# Design review: a minibinder for a bacterial nucleotide phosphohydrolase

The site on this bacterial 3'(2'),5-bisphosphonucleoside 3'(2')-phosphohydrolase posed a problem of mixed chemistry. Hydrophobic side chains lay among histidines, amides and charged groups, spread over loops and helices, so a binder had to cover the greasy patches without leaving their polar neighbours short of partners. All structures and binding changes described here were computational predictions rather than experimental observations.

Target sequence: MALTNNEKNDILDWLTQTIREAGAIVLKYYAQTAEVEWKTPTEPVTAADKASNEFLVEKLRKEFPDYGLLAEESRDDHSRLEKELIWMVDPMDGTKEFISRNGEFSVMIGLVEQGRPVLGAVYQPTEDRLYLGAKGVKAELWQATEARELRVSERDEVASFRLVVSRSHLEPVVDDIRERLGIGEIRQSGSVGLKCGLIARDECDLYIHPSHHTKLWDSCAPQAILEAAGGTMTDIYGKPLEYTGESVQNLSGMLASNGHQHEQIVETIEEVMRMQTV

Starting minibinder, 94 residues: GPSRRERLREAYEEVRRVLRRLREAIEAGMKLPALEYLLSRIFSAVQGVVSSPEFRELVEEYGDTEFESPEEVLDLGERAYEILEEEYRRELRR

Modelled complex:
């Protein structure tokens, strides 16, 4: 039986507390990087990832013992493939932003039902900023105890779109796509979830991520939130991301938008890729 | 809907076409992003019809790879093709 809207709302309420607790764990390690000398540049990131992951896995298994669970820092034994509902957990997204101390990292928890993201939460602990989404139920941004509705922009002329890209690797090919689309406004941000949050809150309109490195736990919660806010997420071919199967890879990247002109953007991406020469 | 044999045949023909385009793109000196785009098309087509442990391991390898040369891209594309070809040939022997 599919989740009802009331059940989705109850789950989102439960996630609010749990994801903030995970964020507090990450924030503890983040504070320590400013005050403690670490042996390697990746040691505090690994500790934060593992601690957040262990906390989330324990809480989710206890509260939802019948759901499948896929978490970045846990072994995938594929037992999730026999479940109707599957949690997708990124215990900390934005590793480079954590290391560089710009605060643009997040905890991401999404739920897949029948191969589709149906709800999600993205929490930025440095700003106490929580995105919640379930299509047809709610799309909200929380700052402390205040909430506002998430809704993508109504912009429908591609040249007017505000593009957001990854901060750590501004890819020349993405800039070529931007130029071909005629887009003049570009913004950098860390974390897939935070970039999709900018689109959901009407601060950006388009996010192009052609990289093959992202995983299902990177896209699940952001997709649920963005779609709840009226946006669209696909791969760079305009096809649905696939959450049903043994592979956890988003090999064909991600394309997130306010939903207007999405197919035109896909066609432009293909055109730019065909024109790449030495 | 279409039989497993027909789905494998269609994927095999598609991957052959895209792999040829990848080789041509390498010869034309196209940059890595364009080559990676073609590689993702190859893997997408194989993933639709092959679920073997061997292919799953290759998908993980691809996902973890930072490409530094066209040869690395081509290597993964050719290995995906070889897995699909063996699955198709096995199906034809049935």
């Amino acid at each position: 039986m599919a989740l009802t809207n009331n059940e989705k709302n109850d789950i989102l309420d439960w996630l609010t507390q749990t994801i903030r607790e995970a964020g507090a764990i990450v924030l503890k390690y983040y504070a320590q990087t400013a005050e403690v000398e670490w042996k390697t540049p990746t040691e505090p990131v690994t500790a934060a990832d593992k601690a957040s992951n262990e906390f989330l896995v324990e809480k989710l298994r206890k509260e939802f013992p019948d759901y499948g669970l896929l978490a970045e820092e846990s072994r995938d034994d594929h037992s999730r493939l026999e479940k109707e509902l599957i949690w997708m957990v990124d215990p900390m997204d934005g590793t480079k932003e954590f290391i560089s101390r710009n605060g643009e990292f997040s905890v991401m928890i999404g739920l897949v039902e029948q191969g589709r993201p149906v709800l999600g939460a993205v929490y930025q602990p440095t700003e106490d900023r929580l995105y919640l989404g379930a299509k047809g139920v709610k799309a909200e941004l929380w700052q402390a105890t205040e909430a506002r509705e998430l809704r993508v922009s109504e912009r429908d002329e591609v040249a007017s779109f505000r593009l957001v890209v990854s901060r750590s690797h501004l890819e020349p090919v993405v800039d070529d796509i931007r130029e071909r689309l005629g887009i003049g406004e570009i913004r950098q941000s860390g974390s897939v979830g935070l970039k999709c949050g900018l689109i959901a809150r009407d601060e950006c309109d388009l996010y192009i991520h052609p990289s093959h490195h992202t995983k299902l736990w990177d896209s699940c919660a952001p997709q649920a939130i963005l779609e709840a806010a009226g946006g669209t997420m696909t791969d760079i071919y305009g096809k649905p991301l696939e959450y049903t199967g043994e592979s956890v890879q988003n090999l064909s990247g991600m394309l997130a938008s306010n939903g207007h002109q999405h197919e035109q953007i896909v066609e432009t991406i293909e055109e730019v890729m065909r024109m790449q020469t030495v | 809907g279409p039989s497993r044999r027909e789905r494998l045949r269609e994927a095999y023909e598609e991957v052959r076409r895209v792999l040829r385009r990848l080789r041509e793109a390498i010869e034309a000196g196209m940059k890595l992003p364009a080559l990676e785009y073609l590689l993702s098309r190859i893997f997408s087509a194989v993933q639709g019809v092959v679920s073997s442990p061997e292919f799953r391991e290759l998908v993980e390898e691809y996902g973890d790879t930072e490409f530094e040369s066209p040869e690395e891209v081509l290597d993964l594309g050719e290995r995906a093709y070889e897995i699909l070809e063996e699955e198709y040939r096995r199906e034809l022997r049935r």

The binder met the target with its second and third helices and nearby loops. Each variant was made from, and compared with, the best design up to that point, called the parent sequence.

## 1. Y37L+R41I

On the binder's second helix, Y37 lay against target I236, Y237, E270 and M273, and R41 also rested on Y237. Both formed backbone hydrogen bonds with that tyrosine. Introduced into this binder, Y37L+R41I was a predicted setback for binding.

The variant had no reliable bound pose, so its contacts could not be assigned. The shorter aliphatic side chains probably lacked the reach and polar groups of the originals, although neither mutation could be blamed individually.

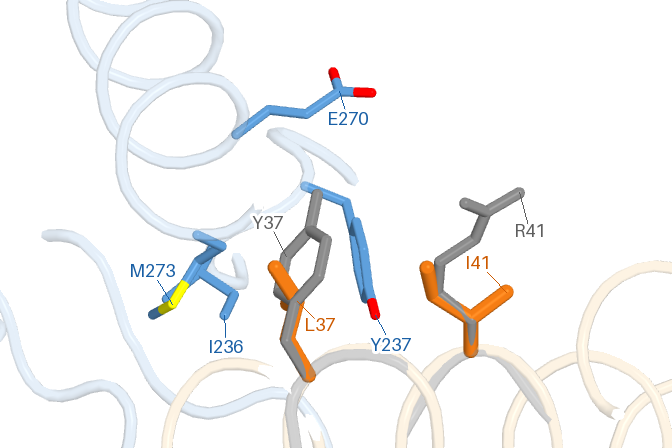
Y37L+R41I is overlaid on the parent's pose, with old side chains in gray, new ones in orange, and target I236, Y237, E270 and M273 in blue. Each close-up shows one of several predicted models, with close polar atoms joined by dashes; the text goes by what most predictions agree on, which may be fewer bonds.

## 2. M30K

Binder M30, in the loop before the second helix, touched R274 and Q276 near the target's C-terminus. The M30K variant's modelled affinity was higher than that of the parent sequence, and the mutation was carried forward.

K30 lay against target V278 and hydrogen-bonded to its backbone. Binder A34, Y37 and L38 gained contact with target T277, while some other contacts lapsed, including that of binder P33 with target V173. Lysine may have suited this spot because it kept a long, flexible chain while adding a donor for backbone oxygens.

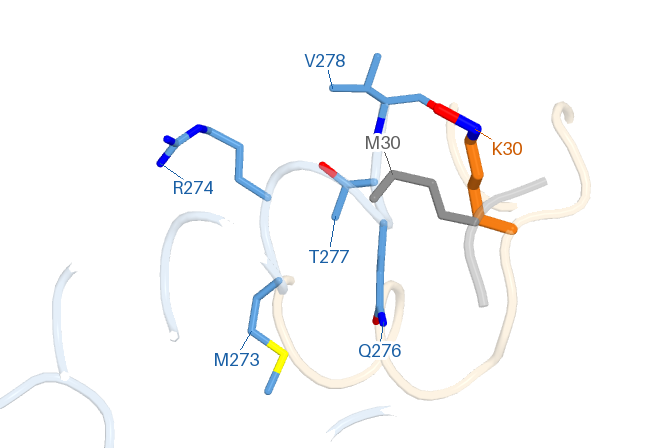
M30K is shown with target M273, R274, Q276, T277 and V278.

## 3. S51I+D64S

Binder loop residue S51 had no lasting target contact, whereas D64, on the third helix, formed a salt bridge with target K215. The S51I+D64S variant was predicted to bind the target worse, and the parent sequence stayed.

I51 reached target E246, and S64 only grazed target H213. Losing the salt bridge or placing a hydrocarbon beside a carboxylate could have been costly, but the paired mutations left the cause open.

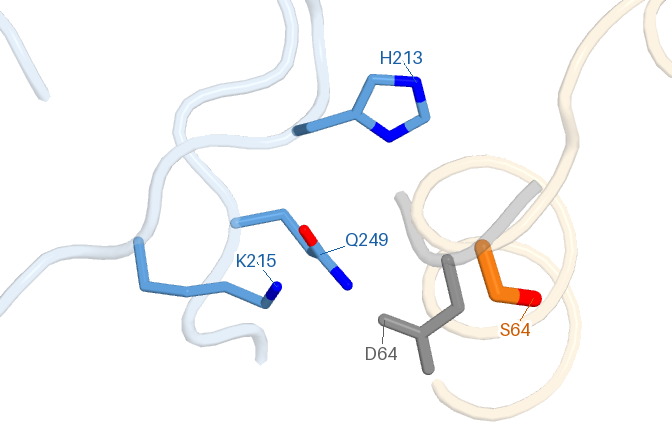
D64S is shown with target H213, K215 and Q249.

## 4. S40G

S40, on the binder's second helix, hydrogen-bonded to target Y237. In this binder, S40G was a computed improvement for binding, and it was kept.

G40 only brushed target Y237 and S252. Elsewhere, binder P33 regained target V173, binder Y37 traded target T277 for I236, and binder K30 moved its hydrogen bond to the backbone of target R274. Glycine usually costs helix stability, but removing the side chain may have let this helix settle better against the target.

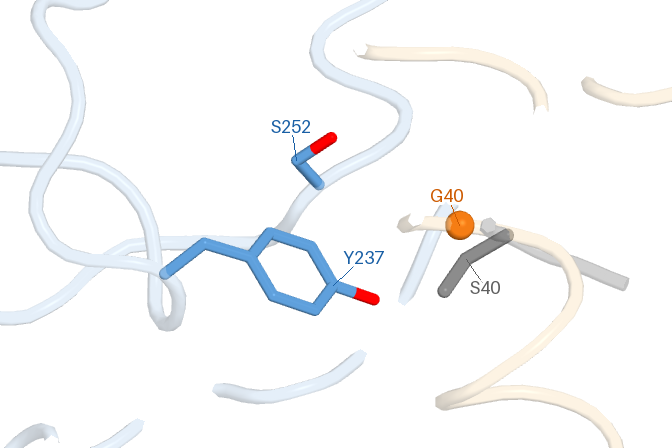
S40G is shown with target Y237 and S252.

## 5. D64G

In the new parent sequence, binder D64 made only glancing contact with target Q249. The D64G variant's predicted affinity was about the same as the parent's, so D64 remained.

G64 had no persistent partner on the target. The aspartate apparently contributed little in this background, where its earlier salt bridge was already absent.

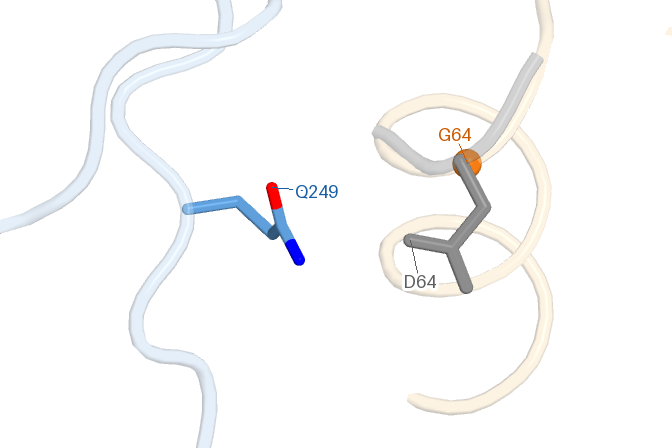
D64G is shown with target Q249.

## 6. E66D

Binder E66, in the loop after the third helix, leaned on target H213 and hydrogen-bonded to it. The E66D variant was predicted to bind the target better and became the parent sequence.

D66 kept the hydrogen bond but gave up the packing. A shorter side chain may have been cheaper to hold still in this particular background, but the contacts themselves did not explain the gain.

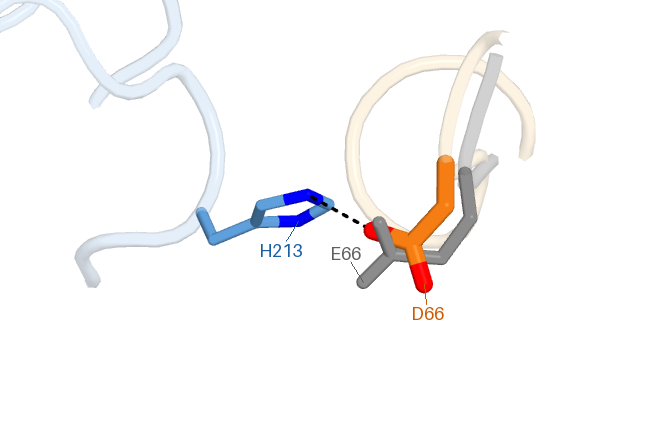
E66D is shown with target H213.

## 7. R56N+Y62F

On the binder's third helix, R56 formed a salt bridge with target E246. Binder Y62 lay against target H212 and L251 and had a backbone hydrogen bond with H212. Introduced together, R56N+Y62F improved modelled binding, and both mutations were carried forward.

N56 hydrogen-bonded to target E246, while F62 kept the ring contacts without the hydrogen bond. Binder G29 and K31 lost contacts with the target's C-terminal residues. A compact amide and a plain aromatic ring seemed sufficient here, though either mutation could have supplied the gain.

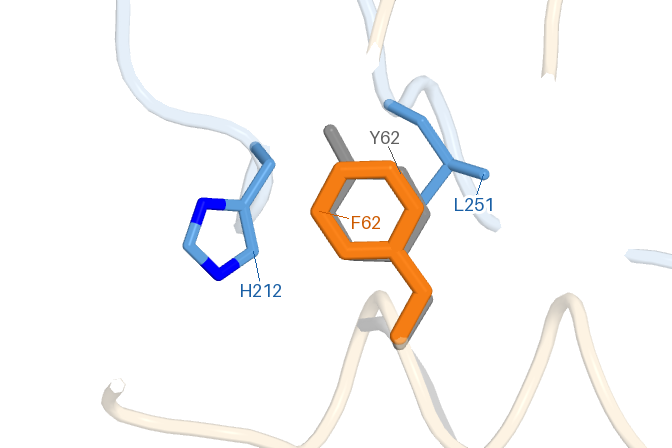
Y62F is shown with target H212 and L251.

## 8. L38I

L38, on the binder's second helix, had no consistent target contact in this parent sequence. The L38I variant's computed affinity was lower, and leucine was retained.

I38 did not engage the target either, but binder R21 now lay near the like-charged target R274. Isoleucine branches close to the backbone and may have disturbed the binder's own packing enough to bring those charges together.

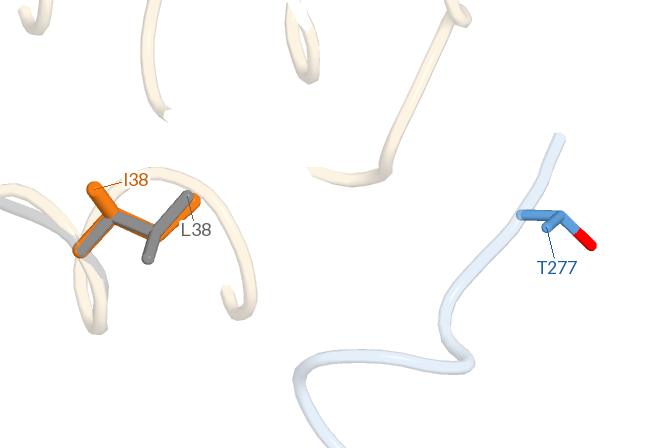
L38I is shown with target T277.

## 9. E36D

Binder E36, also on the second helix, only skimmed target H212 and Y237. The E36D variant was predicted to bind the target worse and was dropped.

D36 nevertheless touched and hydrogen-bonded to target H212, and binder F62 gained a backbone hydrogen bond with the same histidine. These additions did not explain the loss. Aspartate's weaker helix preference, or the cost of stripping water from its charge, may have outweighed them.

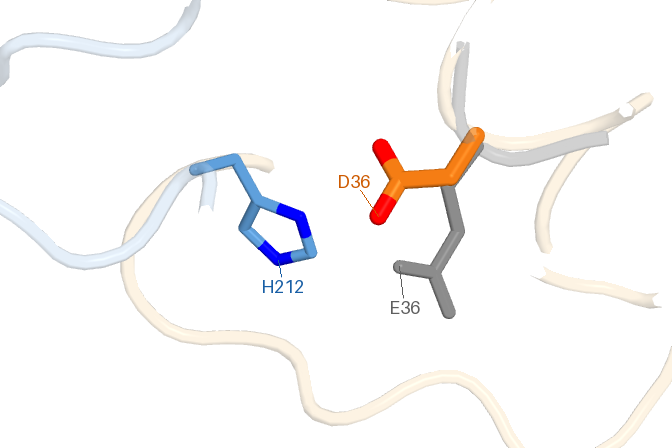
E36D is shown with target H212.

## 10. D66E

Binder D66 hydrogen-bonded to target H213, and D66E restored the starting residue. In this binder, the mutation was a neutral change for predicted binding, so D66 stayed.

E66 kept the bond and again rested on H213, while binder F62 gained a backbone hydrogen bond with target H212. Aspartate's earlier advantage did not reappear, which suggested that it depended on the surrounding sequence, now carrying R56N+Y62F.

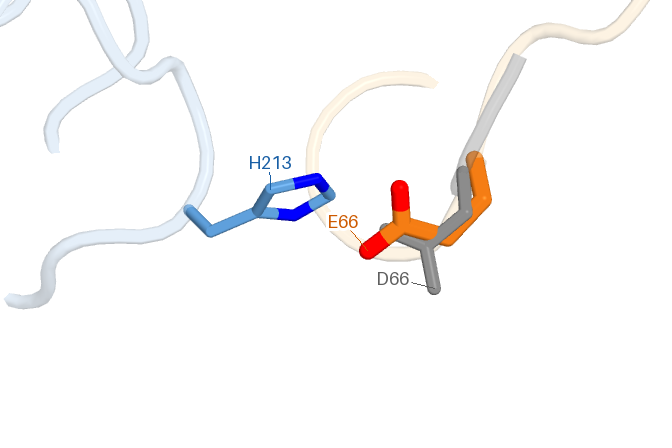
D66E is shown with target H213.

## 11. R41F

Binder R41 lay against target Y237 and formed a backbone hydrogen bond with it. Compared with the parent sequence, the R41F variant had lower modelled affinity and was not kept.

F41 preserved those interactions, but binder R21 came close to target R274, a potentially repulsive pairing. Arginine's flexible, charged side chain may have suited the polar surroundings better than a hydrophobic one. That reading also fitted Y37L+R41I, which had removed the same charge.

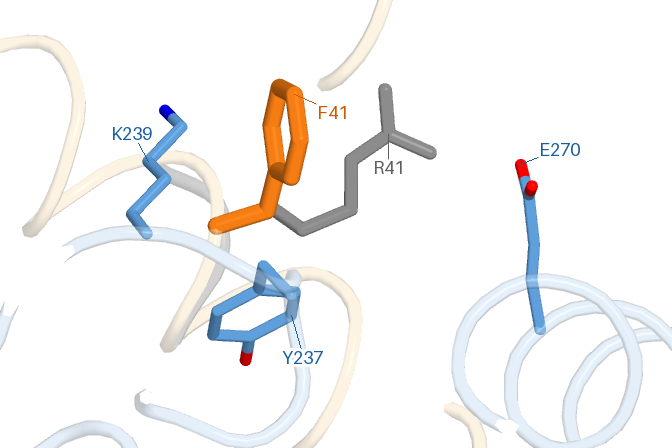
R41F is shown with target Y237, K239 and E270.

## 12. V59I

V59, on the binder's third helix, sat against target Q249 and L251. The V59I variant was predicted to bind the target about as well, and valine stayed.

I59 touched the same residues. There was apparently room for an extra methylene group, but little to gain from it.

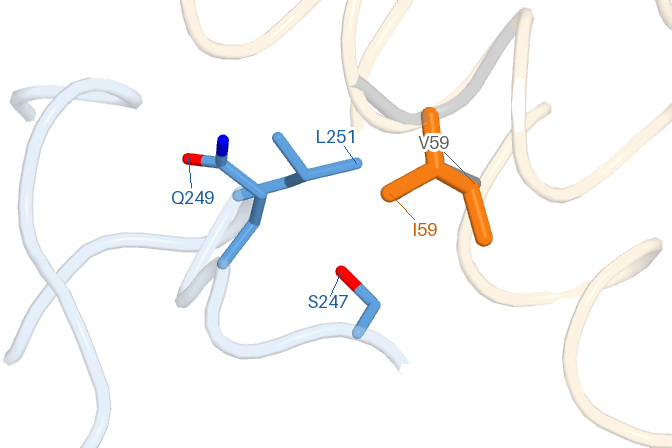
V59I is shown with target S247, Q249 and L251.

## 13. T65S

Binder loop residue T65 had a backbone hydrogen bond with target H212. Introducing T65S made no appreciable difference to computed binding, and the parent sequence was retained.

S65 kept that bond and added a backbone hydrogen bond with target H213. Threonine's methyl group seemed dispensable at a position that engaged the target through such bonds.

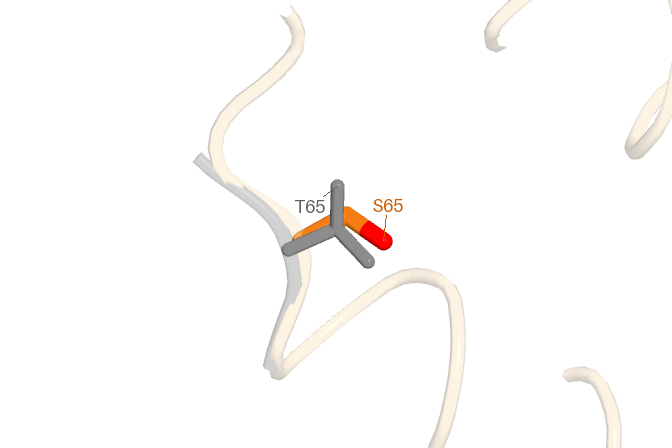
T65S is shown with no target residue near enough to be drawn.

## 14. A45I+F62Y

A45, on the binder's second helix, had no stable target contact, while binder F62 rested on target H212 and L251. The A45I+F62Y variant's predicted affinity was lower than that of the parent sequence, and neither mutation was adopted.

I45 found no target partner, and Y62 kept the ring contacts. Binder K31 gained target V278, while binder P33 lost target V173. The result fitted a preference for phenylalanine at position 62, but that position was never changed alone, and the bulk of I45 could equally have shifted the second helix.

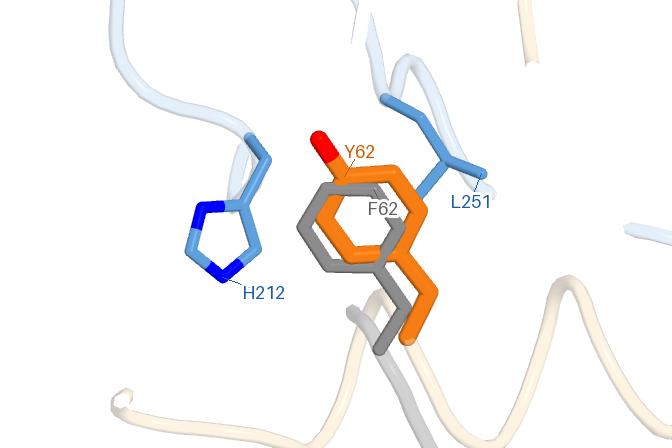
F62Y is shown with target H212 and L251.

## 15. D66Q

D66Q replaced the binder carboxylate that hydrogen-bonded to target H213 with a longer, neutral amide. The variant was computed to bind the target about as well, and D66 remained.

Q66 kept the hydrogen bond, and binder F62 gained a backbone hydrogen bond with target H212. A negative charge therefore seemed unnecessary for engaging H213.

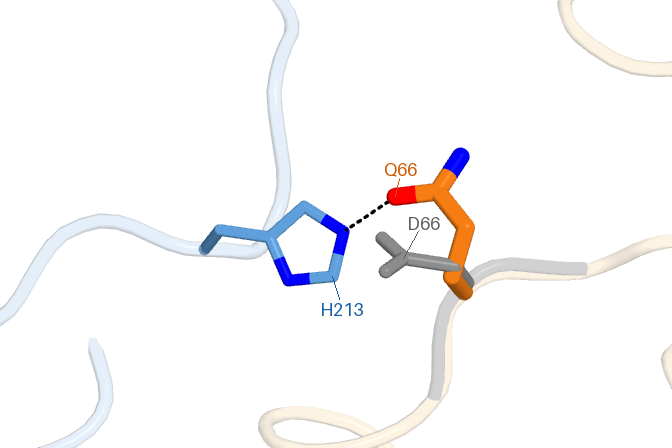
D66Q is shown with target H213.

## The resulting design and what the target favored

The best design was variant 7, which carried M30K+S40G+R56N+Y62F+E66D. It was predicted to bind far better than the starting design, with a well-defined modelled interface.

Final sequence: GPSRRERLREAYEEVRRVLRRLREAIEAGKKLPALEYLLGRIFSAVQGVVSSPEFNELVEEFGDTDFESPEEVLDLGERAYEILEEEYRRELRR

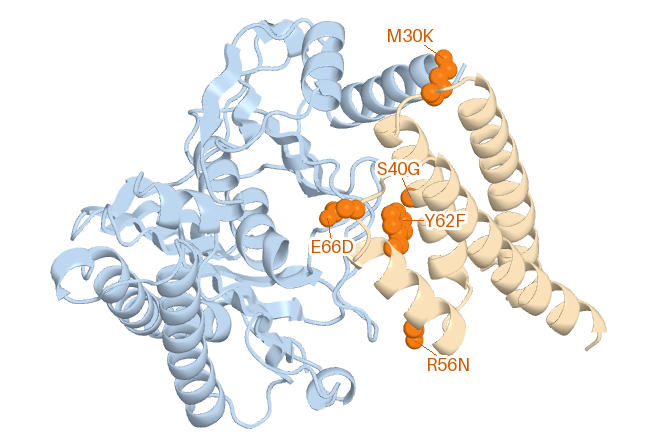
The final complex is shown with the target in pale blue, the binder in pale orange, and side chains that differ from the start as orange spheres.

On the binder's second helix, the predictions favored keeping Y37, whose ring spanned target I236, Y237, E270 and M273, and R41 against target Y237. Between them, glycine did better than serine at position 40. Binder P33, A34 and F43 covered target V173, Q276 and L251 respectively, and binder S44 hydrogen-bonded to target K239, though none of these was varied. In the preceding loop, lysine was favored at position 30, where it could bond to the target's C-terminal backbone.

On the third helix, the favored design covered target L251 with an aromatic ring at 62 and valine at 59, where isoleucine served equally well. Around these, binder N56 hydrogen-bonded to target E246, and binder E60 to target S247 and Q249. N56 and F62 were supported only as a pair. Binder F62 and F67 both met target H212, while G63 and T65 formed backbone hydrogen bonds with target H213 and H212. In the final background, position 66 accepted aspartate, glutamate or glutamine as a partner for H213.

The predictions disfavored hydrophobic replacements for R41, aspartate at 36 and isoleucine at 38. Every variant that put isoleucine into the second helix fared worse, although only L38I did so in isolation, and so did both variants that brought binder R21 near target R274. S51I+D64S was also unfavorable as a pair. Overall, the predictions favored preserved aromatic contacts with polar partners around them, and extra hydrogen bonds alone were a poor guide to improvement.